Engineer: The target is a bacterial ChrR-like cupin domain-containing protein: MDPRFVTKEPTPGGSVYVKVTDMDWKPSQFEGVQIKVLYENPESGELTCLLKWEPGTTLPFHQHPELEQSYVLEGSFYDHDGICRAGNFVWRHPGSYHETKSDEGCILLAVYRKPNKFGDTAGFGVEVEGESHAN

The starting design is an 84-residue minibinder: MKSRYEKLAEEFLKEKNAKEGLSDKSERSIAFAFKIAAAEIKERGLKASDDDFLDIMEEVYDAKKNGVSSNEAAKEAIDFYENN

Here is the predicted structure of the unmutated complex.
């Protein structure tokens, strides 16, 4: 391993080099979605991660409280407004709602300014609230 | 179990479909906009009566028929309700 790619002992206040291929995929709070956390600020709620969706996965109805940005590395995912395929980018207006699906599965880079909100589903489907860190 | 708003939305769309003959795609799109409106009511901490929600759905329905996106239609209807 190239010693310049050290994720365990970063230089305080400097650059942090992340060797993604050495990381394990971990379960996320959503069935069928695994995560590699690249950057996280628990105080602000910021999160940058890779997400891996299994084929046939749906991320249930939720709101984006702030701008959400995604770049698709493999496969595709979609909602009621369109589909984002590998090599392409999509962003979500703050305050918008949707449900997203991936028929073939996907891997994407996701950048969140705030965590998504999964609303009370008593109105229209999935009753989701509380953190599930998966399995 | 269906919520009060979900039940109202289903009845509303059944009536509109009977009167106007909505395509399946249009019906699903409008139903989704109603789902967003119901979620936004809760998110904002509003208390909308059945009559209030019926008025909101009329606004959403009209906006959707004029080509407004589901998210915009719902938010505009709730903004109007909140200010009146």
């Amino acid at each position: 391993m190239d010693p310049r790619f050290v994720t365990k002992e970063p230089t305080p206040g400097g650059s942090v080099y992340v060797k993604v291929t050495d990381m394990d995929w971990k379960p996320s709070q959503f069935e069928g979605v695994q995560i590699k956390v690249l950057y996280e600020n628990p105080e602000s709620g910021e999160l940058t991660c890779l997400l891996k969706w299994e084929p046939g996965t749906t991320l249930p109805f939720h709101q984006h409280p702030e701008l959400e940005q995604s770049y698709v590395l493999e496969g595709s995912f979609y909602d009621h407004d369109g589909i984002c395929r590998a090599g392409n980018f999509v962003w979500r207006h703050p305050g918008s709602y949707h449900e997203t699906k991936s028929d073939e599965g996907c891997i994407l880079l996701a950048v969140y300014r705030k965590p998504n909100k999964f609303g009370d589903t008593a109105g229209f489907g999935v009753e989701v609230e509380g953190e599930s860190h998966a399995n | 179990m269906k919520s009060r708003y979900e039940k109202l939305a289903e009845e509303f769309l059944k009536e509109k479909n009977a009167k106007e003959g909505l395509s399946d795609k249009s019906e699903r799109s409008i139903a989704f906009a109603f789902k967003i409106a119901a979620a936004e009511i809760k998110e904002r901490g509003l208390k909308a009566s059945d009559d209030d929600f019926l008025d909101i759905m009329e606004e959403v329905y009209d906006a959707k028929k004029n080509g407004v996106s589901s998210n915009e239609a719902a938010k505009e209807a709730i903004d109007f309700y909140e200010n009146n």

Where do they meet?

Analyst: Mostly along the binder's second helix. Its Phe32, Lys35, Ile36 and Ala39 gather around target Phe61, its Glu40 hydrogen-bonds to target Tyr97, and its Glu43 forms a salt bridge with target Lys117. Binder Glu6 and Ala38 touch target Phe124, and binder Asn71, in helix 4, meets the strand carrying Tyr97. These structures and all the binding changes are a computational model's predictions, not observations.

Engineer: How would p.Tyr5Lys + p.Lys75Tyr in the binder change the interaction with the target?

Analyst: It is predicted to strengthen it, so this variant becomes the incumbent, the design that further mutations build on. In helix 4, Lys75 only grazes target Gly95, whereas Tyr75 rests against it and hydrogen-bonds to its backbone. Position 5 has no stable contact either way. That points to the tyrosine, though the mutations come together and the pose shifts.

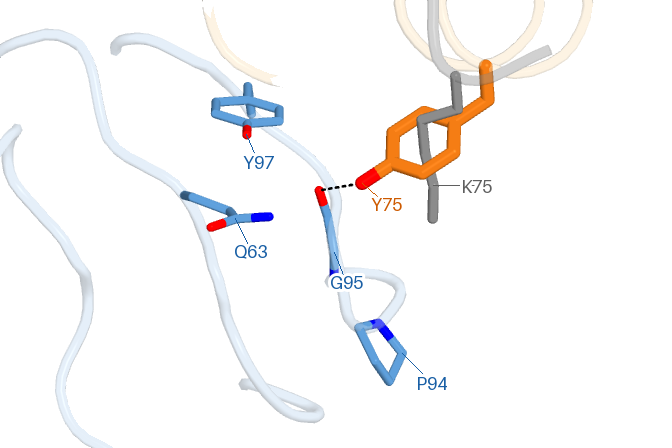
Binder p.Lys75Tyr is shown with the old side chain gray, the new one orange, and target Gln63, Pro94, Gly95 and Tyr97 blue. The close-ups each come from a single predicted structure, whose polar contacts are dashed; the description keeps to bonds found in a majority of the models.

Engineer: Relative to the incumbent, would p.Phe32Leu + p.Lys35Leu + p.Ile36Met be expected to raise or lower binding?

Analyst: Lower it, most likely, and by a lot. All three original residues lie against target Phe61, with Phe32 also reaching the target's His80 and His98, and Ile36 its Tyr97. The variant cannot be placed reliably. Since the replacements are all hydrophobic, this patch may need a particular shape as well as nonpolar surface.

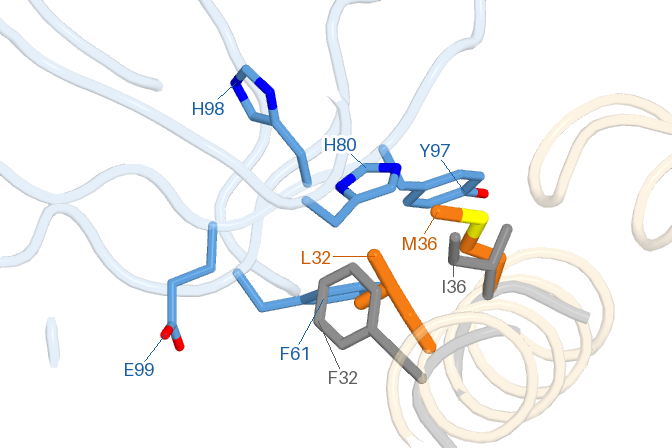
Binder p.Phe32Leu + p.Ile36Met is shown with target Phe61, His80, Tyr97, His98 and Glu99.

Engineer: Does the p.Phe32Lys + p.Ala39Val variant outperform the incumbent at binding?

Analyst: No, it is predicted to underperform badly, with no dependable bound arrangement. Lysine would put a charge where Phe32 nestles among target Phe61, His80 and His98. Valine adds bulk where Ala39 fits against target Phe61 and Tyr97. Either could be responsible.

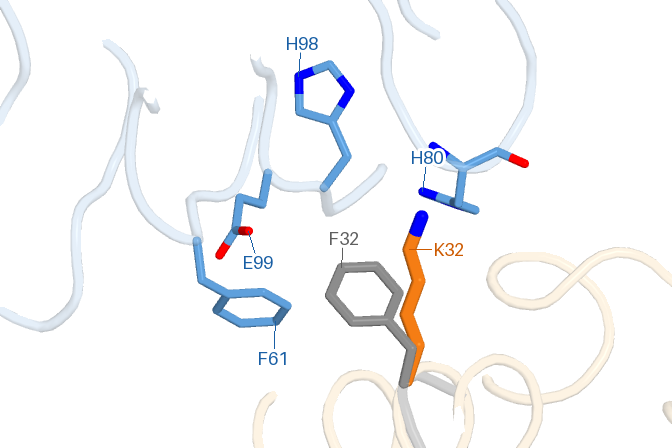
Binder p.Phe32Lys, overlaid on the earlier design's pose, is shown with target Phe61, His80, His98 and Glu99.

Engineer: What would p.Glu43Gln + p.Glu59Arg do to the interaction?

Analyst: It likely wouldn't change it, by the prediction, so the incumbent stays. Glu43's salt bridge to target Lys117 gives way to glancing contacts with target Gln63, Tyr97 and Lys117. Position 59, in helix 3, has no lasting contact in either form. The salt bridge seems dispensable, unless the two mutations offset each other.

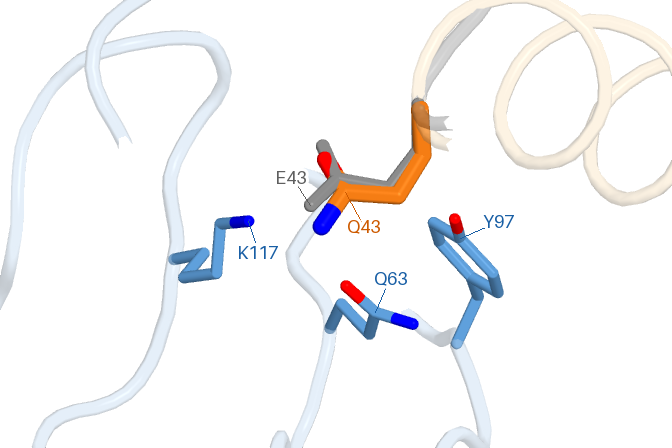
Binder p.Glu43Gln is shown with target Gln63, Tyr97 and Lys117, the old binder overlaid on the new pose.

Engineer: Would p.Ile36Trp + p.Glu40Trp + p.Tyr75His raise or lower binding?

Analyst: The expectation is a steep drop. In the incumbent, Ile36 contacts target Phe61 and Tyr97, Glu40 hydrogen-bonds to that tyrosine, and Tyr75 bonds to the backbone of target Gly95. No trustworthy complex emerges for the variant. Two tryptophans may crowd the target's rings, and the shorter histidine may miss the backbone.

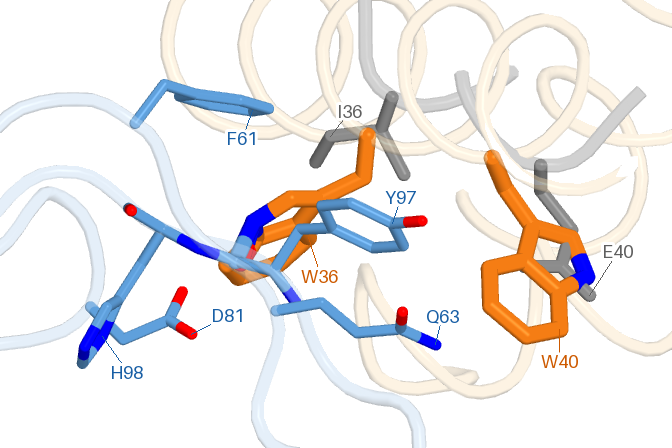
Binder p.Ile36Trp + p.Glu40Trp is shown with target Phe61, Gln63, Asp81, Tyr97 and His98.

Engineer: Does p.Phe32Met + p.Lys42Phe outperform the incumbent?

Analyst: Yes, it is predicted to bind better, and both mutations carry forward. Met32 keeps contact with target Phe61 and His80 but gives up His98. Further along helix 2, Lys42 has no stable partner, while Phe42 lies across target Gly123, Phe124 and Gly125 in a shifted pose. Glycines leave backbone open for a flat ring to cover, and flexible methionine may accommodate the shift, but neither contribution is isolated.

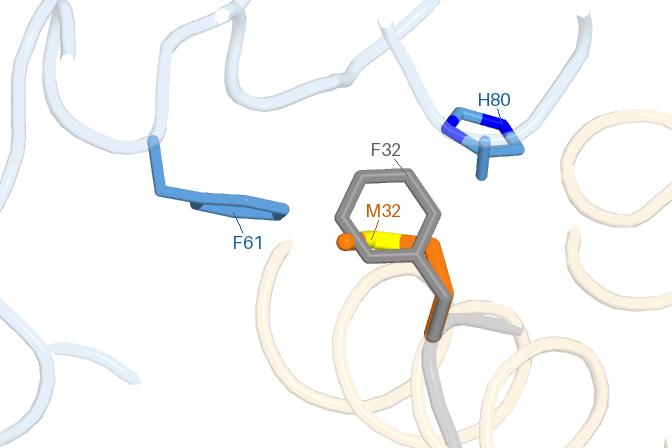
Binder p.Phe32Met is shown with target Phe61 and His80, the old binder overlaid on the new pose.

Engineer: How would p.Lys47His + p.Asn71Met change the interaction?

Analyst: It would weaken it greatly in the model, leaving the binder's placement uncertain. Lys47 is a loop residue without a lasting contact, but Asn71 sits against target Ser96 and hydrogen-bonds to the backbone of target Tyr97. Methionine lacks asparagine's polar amide, making it the likelier cause.

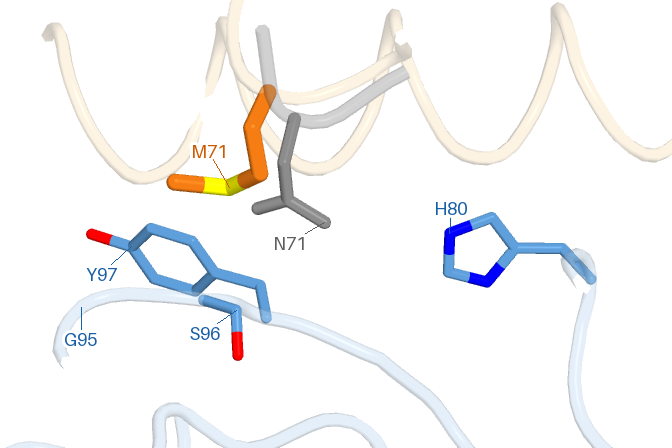
Binder p.Asn71Met is shown with target His80, Gly95, Ser96 and Tyr97.

Engineer: Should we expect p.Ser3Phe + p.Ile36Leu + p.Phe42Asp to raise or lower binding?

Analyst: Lower it sharply, most likely, and the model settles on no clear pose. Ser3, in a loop, only brushes target Phe124 and Val126. Leucine changes the branching that fits Ile36 to target Phe61 and Tyr97, and aspartate swaps the ring beside target Phe124 for a small charged group. I suspect those two, but cannot separate them.

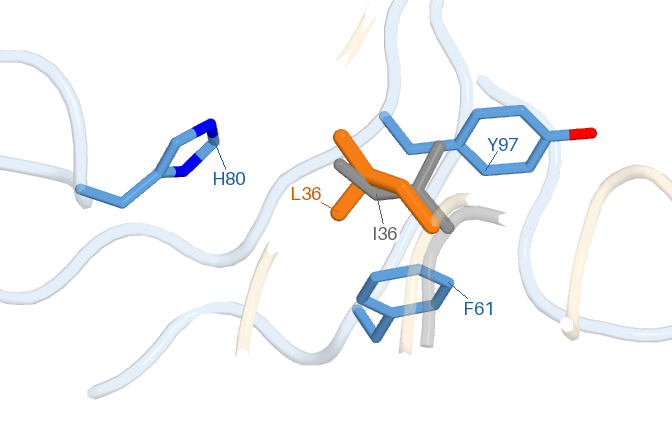
Binder p.Ile36Leu is shown with target Phe61, His80 and Tyr97.

Engineer: Does the p.Phe42Trp + p.Asn71Gln variant bind better than the incumbent?

Analyst: No, it is computed to underperform. Trp42 keeps target Gly125 but loses Gly123 and Phe124. Gln71 preserves the contact with target Ser96 and the backbone bond to target Tyr97. The larger ring may fit less well, or the longer amide may hold the same bond at greater cost.

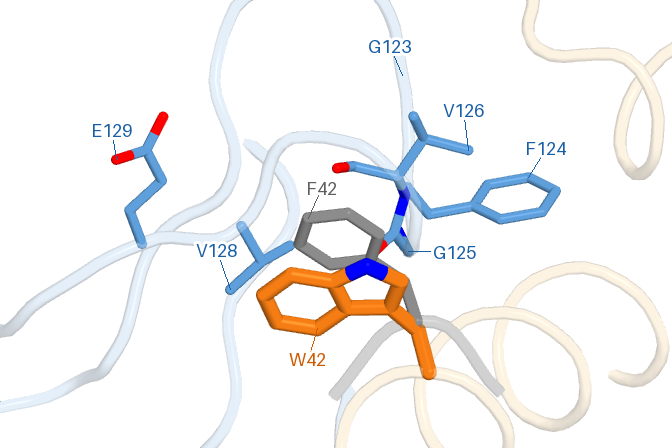
Binder p.Phe42Trp is shown with target Gly123, Phe124, Gly125, Val126, Val128 and Glu129.

Engineer: How would p.Ile36Ser + p.Asn71Ile affect the interaction?

Analyst: It is predicted to weaken it severely, with no reliable docking. Serine is probably too small and polar to replace Ile36 against target Phe61 and Tyr97. Isoleucine at 71 has no side-chain group to bond with that tyrosine's backbone. Both helices may lose their grip.

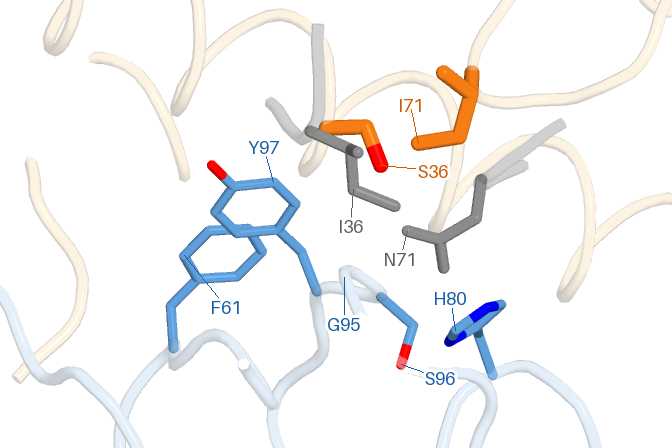
Binder p.Ile36Ser + p.Asn71Ile is shown with target Phe61, His80, Gly95, Ser96 and Tyr97.

Engineer: Relative to the incumbent, would p.Glu6Leu + p.Phe42Asn + p.Asn71His raise or lower binding?

Analyst: Lower it, by a wide predicted margin. Position 6, in helix 1, trades target Thr121 for Phe124, and Asn42 loses the target's Gly123 to Gly125 stretch. His71 keeps the backbone bond to target Tyr97 and also leans on that residue. But the pose moves: binder Glu40 and Tyr75 stop nestling against Tyr97, and Tyr75 loses its bond to target Gly95. A local contact can survive while its neighbours come apart.

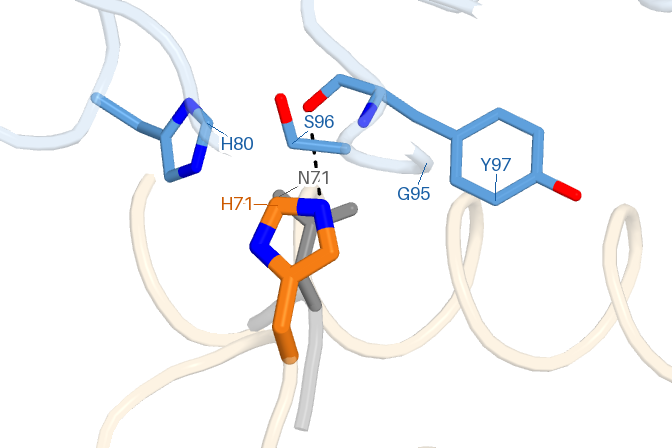
Binder p.Asn71His is shown with target His80, Gly95, Ser96 and Tyr97.

Engineer: Does p.Glu43Gln + p.Asp50Gln + p.Glu72Gln outperform the incumbent?

Analyst: Yes, it outperforms in the prediction, and all three are kept. The pose shifts, and Gln43 replaces the salt bridge with hydrogen bonds to target Gln63 and Lys117, also resting against the lysine. Positions 50 and 72, in helices 3 and 4, have no stable contacts before or after. Since p.Glu43Gln brings no gain in the earlier variant, any benefit probably depends on context. Removing three negative charges may also suit this acidic target.

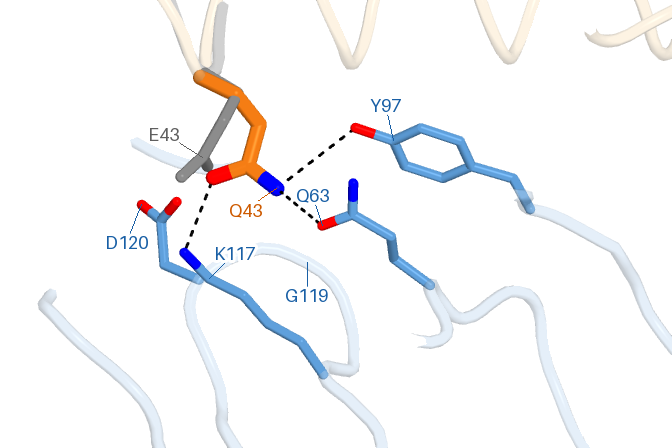
Binder p.Glu43Gln is shown with target Gln63, Tyr97, Lys117, Gly119 and Asp120, the old binder overlaid on the new pose.

Engineer: How would p.Glu6Gln + p.Ile41Leu + p.Glu59Arg change the interaction?

Analyst: It would strengthen it, as modelled, making this the incumbent. These positions, in helices 1, 2 and 3, have no persistent contact with the target in either design, so the contacts don't explain the gain.

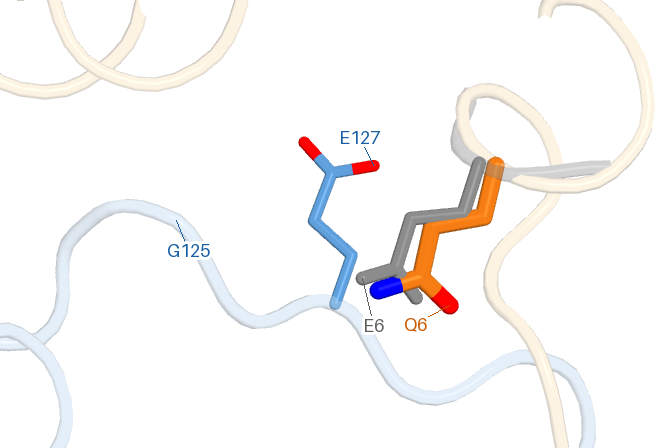
Binder p.Glu6Gln is shown with target Gly125 and Glu127, the old binder overlaid on the new pose.

Engineer: Would p.Lys7Phe + p.Asn71Ser be expected to raise or lower binding?

Analyst: Lower it a great deal, most likely. Position 7, in helix 1, engages the target in neither form. Ser71 retains the contact with target Ser96 and the backbone bond to target Tyr97, but the binder shifts and its Tyr75 comes off Tyr97. The shorter serine may pull helix 4 out of place, though an indirect effect of Phe7 is possible.

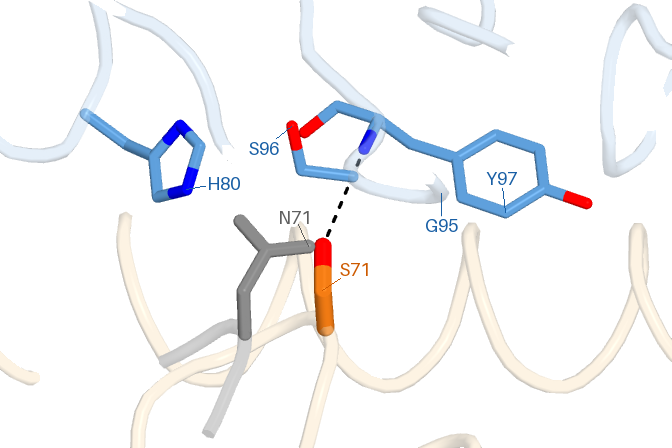
Binder p.Asn71Ser is shown with target His80, Gly95, Ser96 and Tyr97.

Engineer: Does the p.Lys2Gln + p.Ser70Asn variant outperform the incumbent?

Analyst: No, its predicted binding is weaker. Loop position 2 has no stable partner, and position 70, in helix 4, skims target His80 either way. As the pose shifts, binder Ala39 gains target Ala122, but binder Gln43 and Tyr75 lose their hydrogen bonds to target Gln63. Those losses plausibly outweigh the gain.

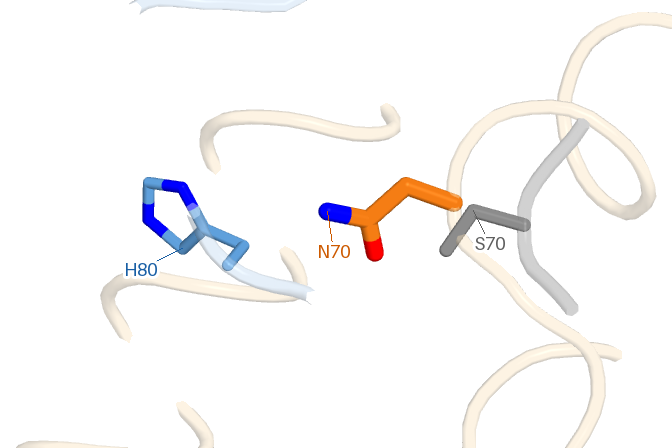
Binder p.Ser70Asn is shown with target His80.

Engineer: What would p.Met1Tyr + p.Ile36Phe + p.Tyr75Asn do to the interaction?

Analyst: It is expected to weaken it drastically, and no convincing complex forms in the model. Met1, at the binder's tip, has no lasting contact. Phenylalanine may overfill Ile36's place against target Phe61 and Tyr97. Asparagine probably lacks the reach of Tyr75, which covers target Tyr97 while bonding to the target's Gln63 and Gly95 backbone.

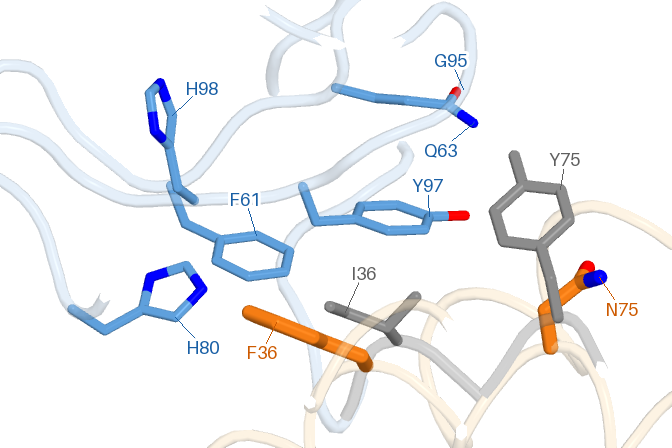
Binder p.Ile36Phe + p.Tyr75Asn is shown with target Phe61, Gln63, His80, Gly95, Tyr97 and His98.

Engineer: Which design comes out best overall?

Analyst: The one carrying p.Tyr5Lys + p.Glu6Gln + p.Phe32Met + p.Ile41Leu + p.Lys42Phe + p.Glu43Gln + p.Asp50Gln + p.Glu59Arg + p.Glu72Gln + p.Lys75Tyr, which is predicted to bind far better than the start, with a confidently modelled interface.

Its sequence is: MKSRKQKLAEEFLKEKNAKEGLSDKSERSIAMAFKIAAAELFQRGLKASQDDFLDIMERVYDAKKNGVSSNQAAYEAIDFYENN

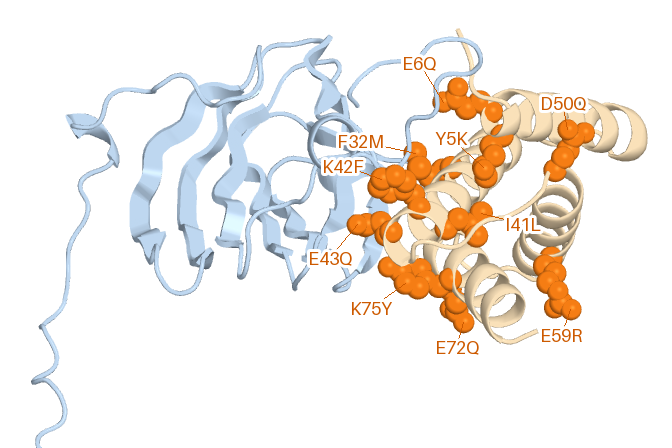
The final complex is shown with the target pale blue, the binder pale orange, and side chains that differ from the start as orange spheres.

Engineer: So what does this target want from a binder?

Analyst: The predictions favor a snug nonpolar face on helix 2. Binder Ile36 and the small Ala39 meet target Phe61 and Tyr97, Met32 meets target Phe61 and His80, and Lys35 also lies against Phe61. Polar groups border that face: binder Glu40 bonds to target Tyr97, and Gln43, in the final model, to target Gln63 and Tyr97.

On helix 4, they favor side chains that reach the target's backbone: the short amide of Asn71 for target Tyr97, and the long aromatic Tyr75 for target Gly95, where it also engages target Gln63 and Tyr97. Phenylalanine fares best at binder position 42, though its contacts are not among those of the final interface.

They disfavor lysine at binder position 32, added bulk at 39 or 40, aspartate, asparagine or tryptophan at 42, and shorter replacements for Tyr75. Each of these comes with other mutations, so individual blame is an inference. The most consistent warning concerns Ile36 and Asn71: every variant replacing either, even conservatively, is predicted to bind worse.